# Fitting a minibinder to a blue copper protein

A leucine on a surface loop marks this site on a blue (type 1) copper domain-containing protein from Pseudomonadota. Around it lie a methionine, a histidine, a proline and two aspartates. The binder is a helical protein of 63 residues.

Target sequence: MKPTNAALLIFIGSSFFSVAYGHGEEKHSEPREYDAVKTEFGSYEPTLVPDRTIEIGMSDNMRFTPSAIQVTAGEKIKFVLTNNGALKHEFVLGTPESLKDHAAMMIKFPNMEHEEPYMAHVSPGKSMDIVWQFSESGSFEFGCLLPGHFDAGMKGILAVK

Starting binder: MRRRREFIREAFEMMREARRRGKNREAGRFFFRMFRYYVKKGDLEKAEEFYESHKEEIERLLQ

This is the structural model for those sequences.
């Protein structure tokens, strides 16, 4: 059930426990680590090890290459996202509805930048990786939700079979 | 009122120039097409928001 939550609190005594966890950090910038997250289009956990890599290019033509991807239910994928253009681009996994909701939120709160394990902002000429597990079959999407990019057709289809 | 129309006209000229001169012609083409699209739909507020959200990128392309 959720005993994990209680268990992590148990500190068991391990007196050791919560200190060790918090102590793992020195005073350096924190690594780019995300909490576990579960969505209707999949999930992320910090220890997730990908099964394979998919490379996706982004261009100022407002296209992802490839723009249609198929994965198998249960697969853990590393996406390598390369921005080949001069504009900023982003990659956001979701459903048609969740991408639409995300786009609407960004319009209302344009400075509310956030990082989620299912998305990446990629500067011109750079690459970024994300790792994601696809739990259930379904038809999902990905898109660039920067102003005008999605409207211009910058989206793709992700089928989980 | 009039100020919005003046702004729209000046934005078109800037985006047309970005399309013509920029070394990143695809980006300039994107800016011009989307701005024109919003203006032709009569959605002038969205046209302004689109311009403002990309203003620095447009200016960089004109350098």
């Amino acid at each position: 059930m959720k005993p994990t939550n209680a268990a992590l609190l148990i500190f068991i005594g391990s007196s050791f426990f919560s200190v060790a966890y918090g102590h793992g950090e020195e005073k350096h910038s924190e690594p780019r680590e995300y909490d576990a997250v579960k969505t209707e289009f999949g999930s992320y956990e910090p220890t997730l090890v990908p099964d394979r890599t998919i490379e996706i290019g982004m261009s100022d033509n407002m296209r992802f290459t490839p723009s249609a991807i198929q994965v198998t239910a249960g697969e853990k994928i590393k996406f390598v996202l390369t921005n080949n253009g001069a504009l900023k681009h982003e990659f956001v996994l979701g459903t048609p509805e969740s991408l639409k909701d995300h786009a609407a939120m960004m319009i209302k709160f344009p400075n509310m930048e956030h990082e989620e394990p299912y998305m990446a902002h990629v500067s011109p000429g750079k690459s970024m990786d994300i790792v994601w597990q696809f739990s259930e079959s379904g038809s999902f999407e990905f898109g660039c939700l920067l102003p005008g990019h999605f409207d211009a057709g910058m989206k793709g289809i992700l089928a989980v079979k | 009122m009039r100020r919005r129309r003046e702004f729209i006209r000046e934005a078109f000229e800037m985006m047309r120039e970005a399309r013509r001169r920029g070394k990143n012609r695809e980006a300039g083409r994107f800016f011009f097409r989307m701005f024109r699209y919003y203006v032709k739909k009569g959605d002038l507020e969205k046209a302004e928001e689109f311009y403002e959200s990309h203003k620095e990128e447009i200016e960089r392309l004109l350098q």

All structures here are models, and all effects on binding are computed estimates that no experiment has tested.

At the start, the binder's second helix runs from target D60 past L87 to D151, while its third helix lies against target P147. Each candidate edits the baseline, meaning the best binder so far.

## A27E, F30Y, F50Y and E57L

What comes of A27E, F30Y, F50Y and E57L together? Computed binding drops sharply, and the model cannot place the binder reliably. Binder A27 lay against target D60 and L87, so glutamate may bring like charges together. The tyrosines add hydroxyls to rings that rested near target G148, and leucine cannot make E57's side-chain hydrogen bond to the backbone of target K88. Any of these could contribute.

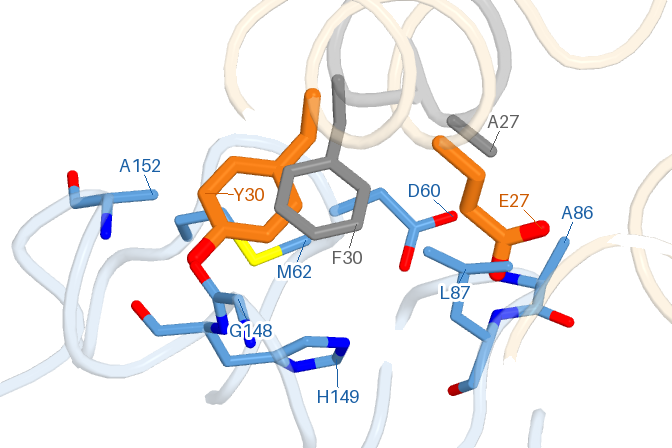
F30Y and A27E overlaid on the earlier pose near target D60, L87 and H149, with old side chains gray, new ones orange and target residues blue. Only one of the repeated predictions is pictured each time, with dashes for its possible hydrogen bonds; only those that persist from model to model count as bonds in the text.

## E26R, A27L, F31Y and M34V

How does the binder fare with E26R, A27L, F31Y and M34V? It ranks far lower, with no dependable pose. On the second helix, F31 touched target L87, and M34 reached target D151 and A152. Shorter, branched valine may fall short of that patch, but the simultaneous changes beside target D60 and L87 leave the cause open.

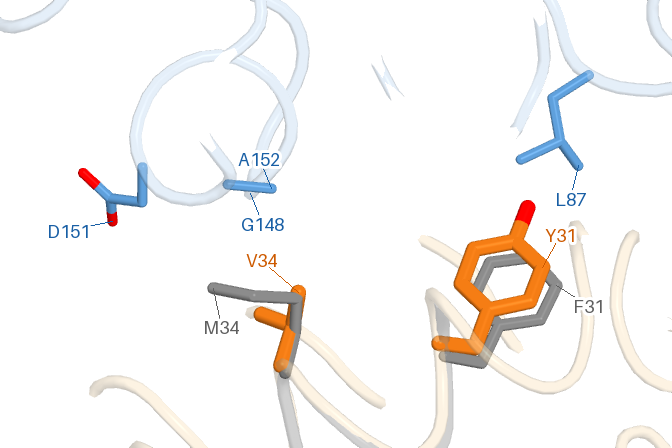
M34V and F31Y overlaid on the earlier pose near target L87, D151 and A152.

## F30Q

What does F30Q do alone? Predicted affinity is much lower, and the binding geometry becomes uncertain. Binder F30, on the second helix, nestled among target M62, L87, G148, H149 and A152. Glutamine replaces its broad nonpolar face with a flexible, polar side chain. This single edit suggests that filling that largely nonpolar patch is central to the interface.

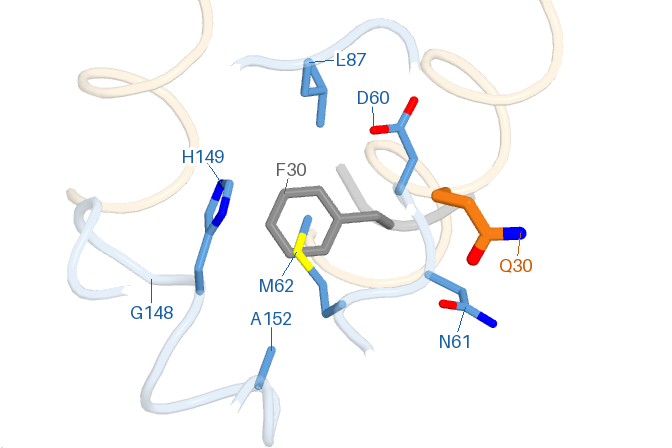
F30Q beside target M62, L87, G148, H149 and A152.

## Y38D, F50L, S53F and R60F

Where do Y38D, F50L, S53F and R60F leave the design? It ranks far below the baseline and has no settled placement. Binder Y38 hydrogen-bonded to target D151, which an aspartate would probably repel. F50 and S53 both touched target P147, so shrinking one and enlarging the other may spoil the fit. Binder R60 had no regular partner.

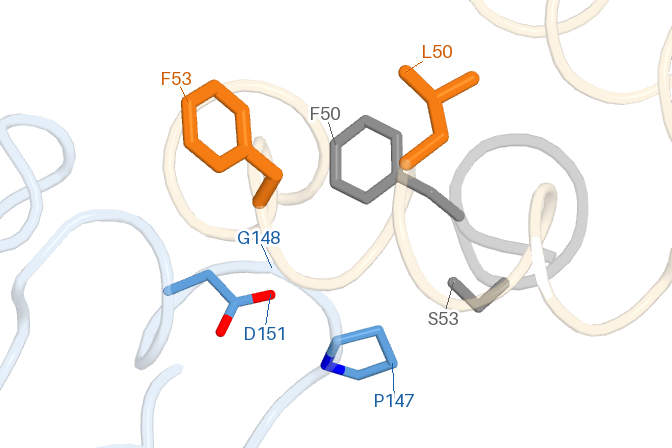
F50L and S53F overlaid on the earlier pose near target P147 and G148.

## E26G, A27R, S53Q and E57R

What follows from E26G, A27R, S53Q and E57R? Computed binding goes down steeply, and no trustworthy complex emerges. Glycine removes the side chain that met target D60 and tends to loosen helices. Two long, charged arginines replace residues that touched target L87, while glutamine needs more room than serine beside target P147. Their effects cannot be separated.

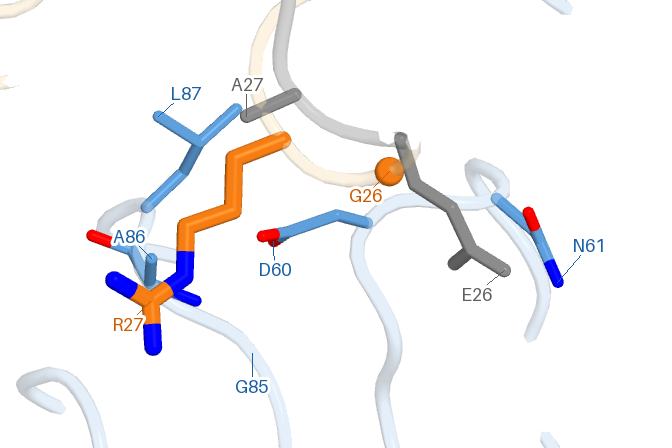
A27R and E26G overlaid on the earlier pose near target D60, N61 and L87.

## E49H

How does E49H compare with the baseline? It ranks higher and is carried forward. Binder E49, on the third helix, made no lasting contact, whereas histidine rests against target P147. Flat rings often sit well on proline, which plausibly explains the gain. Binder Y38 also adds close packing against target D151.

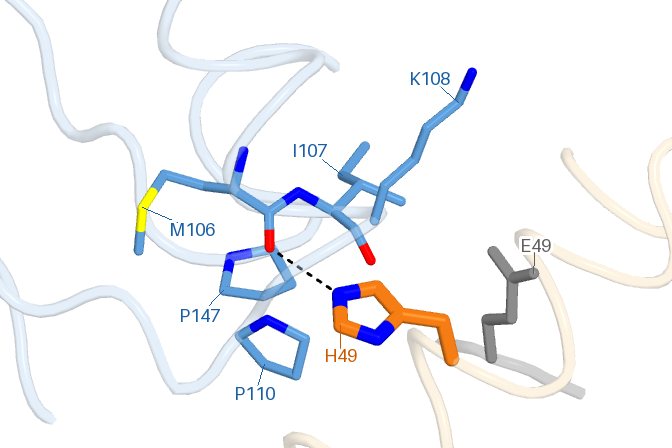
E49H near target I107, P110 and P147.

## E26D, A27G, F30L and F31Y

What happens with E26D, A27G, F30L and F31Y? Predicted affinity falls a long way, and the pose is unresolved. Binder A27, F30 and F31 all touched target L87. The edits remove a methyl group, trade a ring for a smaller side chain and add a hydroxyl, probably eroding that nonpolar cluster. The new aspartate also keeps a negative charge near target D60.

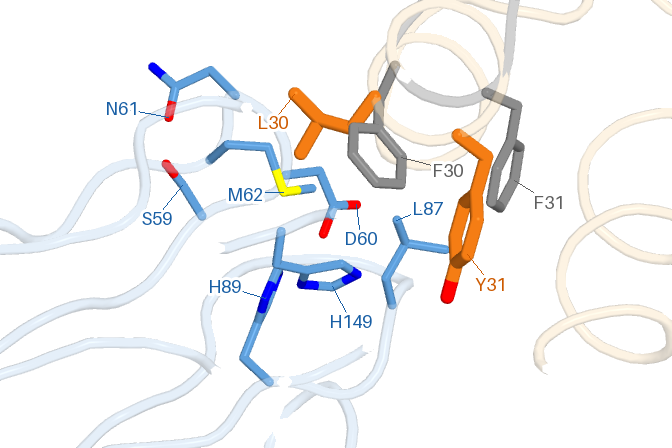
F30L and F31Y overlaid on the earlier pose near target M62, L87 and H149.

## E26G, F30L, M34V and H49E

What is the effect of E26G, F30L, M34V and H49E? The candidate ranks much lower, without a credible docking position. Binder F30 and M34 shared target A152, and shrinking both may leave a gap. The other edits remove the side chain beside target D60 and the ring on target P147, so the damage could be widespread.

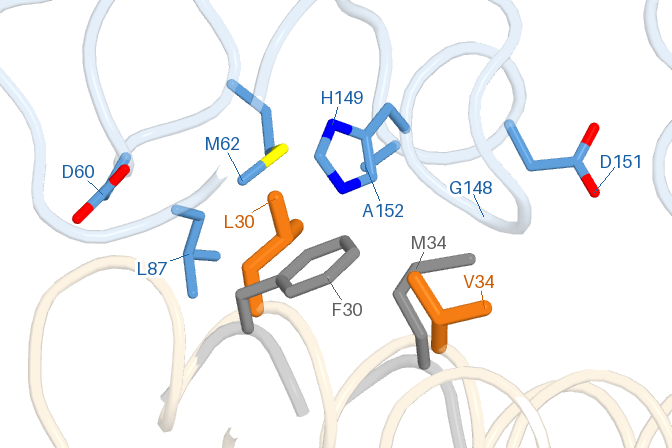
F30L and M34V overlaid on the earlier pose near target L87, D151 and A152.

## F30T and F50T

How do F30T and F50T turn out? There is a large drop in computed binding, and the binder's position is uncertain. The two phenylalanines met target G148 from different helices, with F50 also covering target P147. Glycine leaves backbone exposed for a ring to lie on, and small, polar threonines probably cannot cover it. F50's own share is unknown.

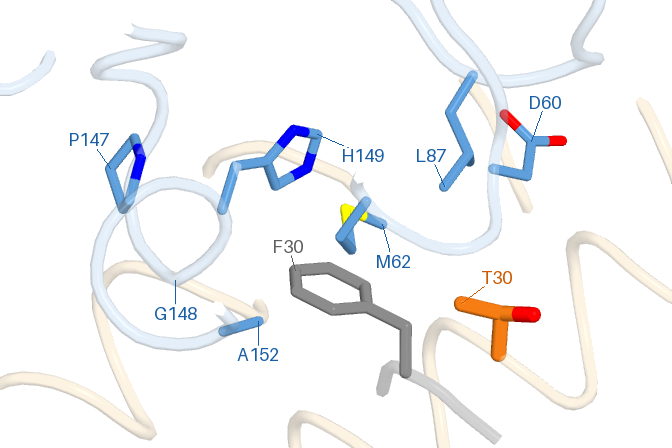
F30T near target M62, L87, G148 and H149.

## E26G, F30L, F31Y and H49A

Where does a binder with E26G, F30L, F31Y and H49A rank? It lands far below the baseline, with no reliable pose. Side chains that met target D60 and P147 are cut back, and both phenylalanines on target L87 change. Leucine at binder position 30 may lack the ring's breadth, although it is never tested alone.

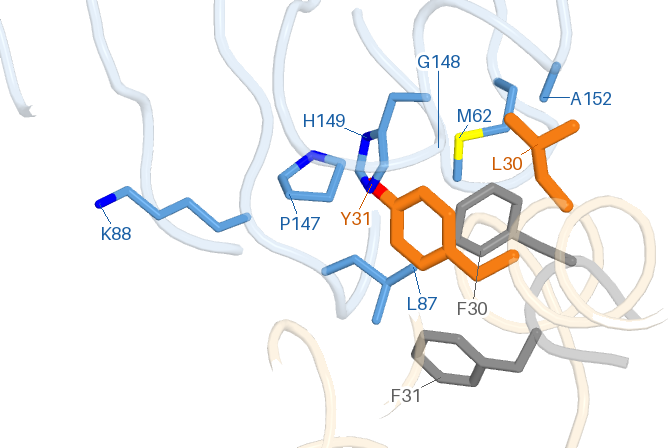
F30L and F31Y overlaid on the earlier pose near target M62, L87 and H149.

## K46F and Q63R

What do K46F and Q63R bring? Predicted affinity is higher, and both edits join the baseline. Binder K46 formed a salt bridge with target D151 in the starting design, but by now only grazes target I107. Phenylalanine settles against both I107 and P147, a nonpolar surface suited to a ring. Binder Y38 gains contact with target G148, and binder R60 hydrogen-bonds to the backbone of target A86.

Neither glutamine nor arginine at the binder's C-terminus keeps a target contact. K46F is therefore the likelier contributor, though it is not isolated.

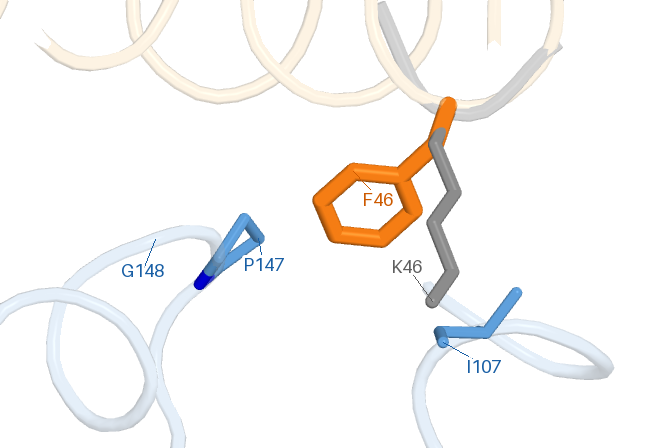
K46F beside target I107, P147 and G148.

## N24R, E26G, F30R and H49E

What results from N24R, E26G, F30R and H49E? Computed binding goes down heavily, leaving no convincing complex. In this baseline, binder N24 hydrogen-bonds to target D60, E26 touches target D60 and N61, and H49 meets target P110 and P147. All three are replaced, and F30R puts a charge into the patch around target M62 and L87, probably a costly place for one.

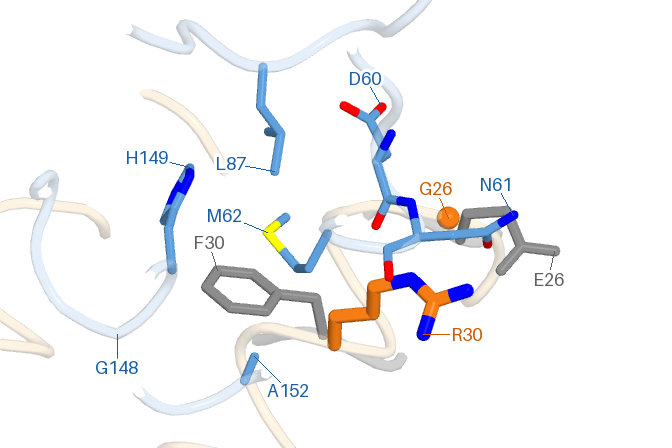
F30R and E26G overlaid on the earlier pose near target D60, M62 and L87.

## N24D and E57R

How does the pair N24D and E57R fare? It ranks far lower, and the model finds no firm placement. Binder N24 sits in a loop, and aspartate there swaps a hydrogen-bond donor for a charge that may repel target D60. Arginine at binder position 57 may lose glutamate's bond to the backbone of target K88 while approaching that lysine's positive charge. Either edit could be responsible.

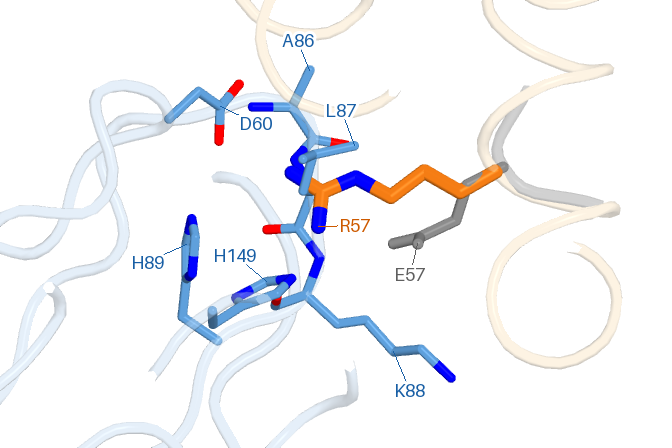
E57R overlaid on the earlier pose near target L87, K88 and H89.

## N24R, F30Q, Y38N and H54F

What do N24R, F30Q, Y38N and H54F do together? Predicted affinity is far lower, with the pose in doubt. F30Q already caused a large loss alone. In addition, asparagine may be too short for Y38's bond to target D151, phenylalanine cannot reproduce H54's bond to the backbone of target P147, and N24's link to target D60 is altered.

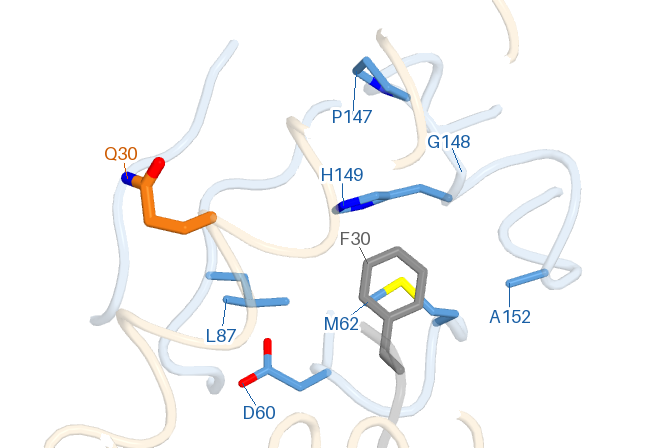
F30Q overlaid on the earlier pose near target M62, L87 and H149.

## E26V, A27L, Y51F and R60E

What is the outcome of E26V, A27L, Y51F and R60E? Computed binding goes up, and all four are carried forward. Valine keeps E26's contacts with target D60 and N61 without its negative charge. Leucine reaches target D60 as well as L87, where alanine touched only L87 in the preceding baseline. Less repulsion and fuller packing are plausible reasons, although A27L also appeared in a much lower-ranked combination.

Binder position 51 stays out of steady contact. Binder position 60 loses its hydrogen bond to target A86, and E57 loses its bond to target K88, so this combination can evidently spare both.

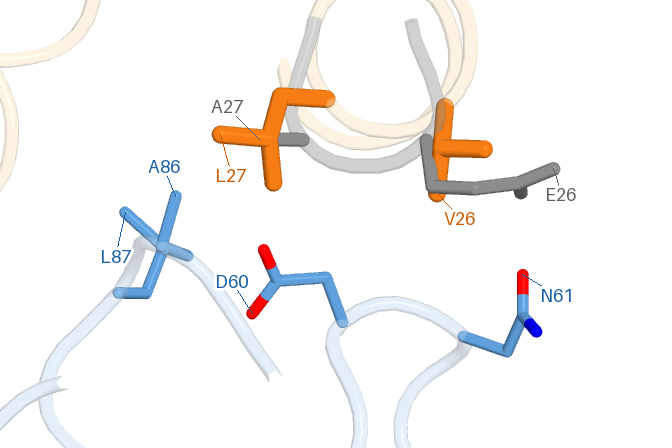
A27L and E26V beside target D60, N61, A86 and L87.

## N24Y, V26K, H49L and H54N

Where do N24Y, V26K, H49L and H54N place the binder? It ranks well below the baseline, and its orientation is uncertain. Binder H49 and H54 both engaged target P147, with H54 also touching target H149, so losing both rings may undermine the third helix's fit. Lysine could in principle pair with target D60, but any benefit is hidden. Binder N24 only brushed target A86.

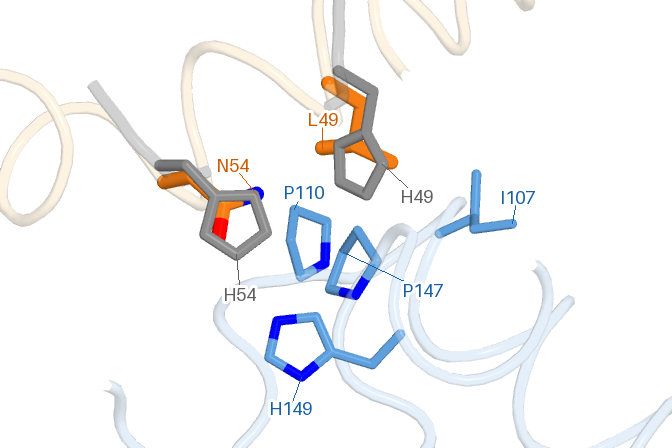
H49L and H54N overlaid on the earlier pose's site is not shown here; the close-up shows the two edits near target P110, P147 and H149.

## Y37W and H49E

How do Y37W and H49E compare with the baseline? Predicted affinity is much lower. Tryptophan reaches target D151, where tyrosine had no steady contact, while binder position 49 trades target P147 for P110. Binder M34 gains target G148 and H54 hydrogen-bonds to target H149. However, V26 leaves target D60 and N61, and F30 loses target G148. The new contacts apparently do not offset these losses. Reversing E49H probably contributes, but Y37W may too.

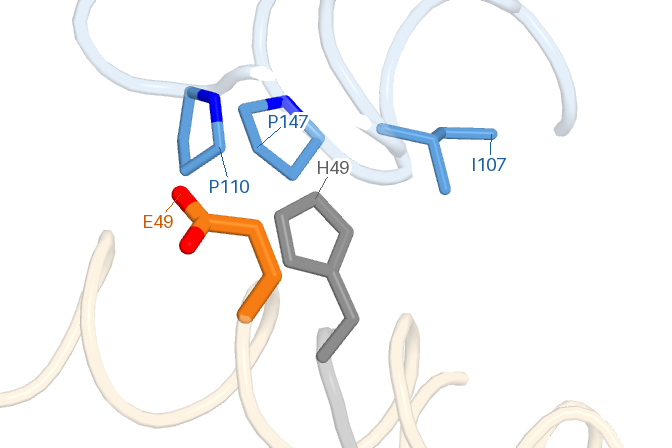
H49E near target I107, P110 and P147.

## The resulting binder

The best design carries E26V, A27L, K46F, E49H, Y51F, R60E and Q63R. It ranks far higher than the start, and its interface is modelled with confidence.

Final binder: MRRRREFIREAFEMMREARRRGKNRVLGRFFFRMFRYYVKKGDLEFAEHFFESHKEEIEELLR

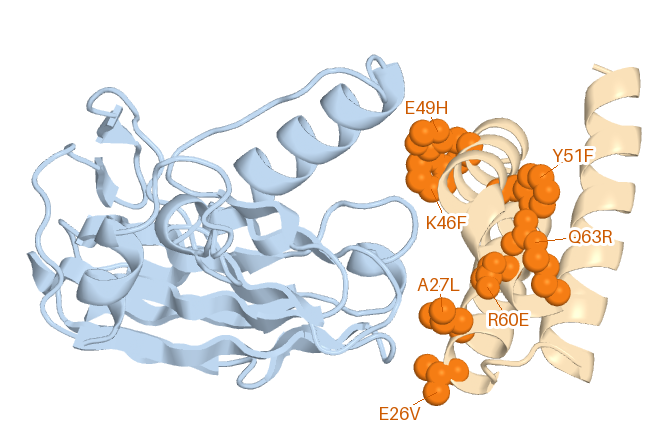
The whole final complex, with the target pale blue, the binder pale orange and side chains that differ from the start as orange spheres.

## What does this target want from a binder?

The predictions favor phenylalanine at binder position 30, set among target M62, L87, G148, H149 and A152. Every candidate replacing it ranks far lower, though only glutamine is tested alone. Nonpolar L27, F31 and M34 surround it, and uncharged V26 meets target D60 and N61.

They also favor rings around target P147: binder H49, F50 and F46, the last also reaching target I107. H49 has the clearest support, since it comes from a single edit. Binder Y38 and H54 supply the retained hydrogen bonds, to target D151 and the P147 backbone.

The models argue against shrinking this aromatic core or making it polar, and more tentatively against glycine in the second helix or acidic side chains facing target D60 and D151. Most of these edits come in groups, so the overall pattern is firmer than the verdict on any one.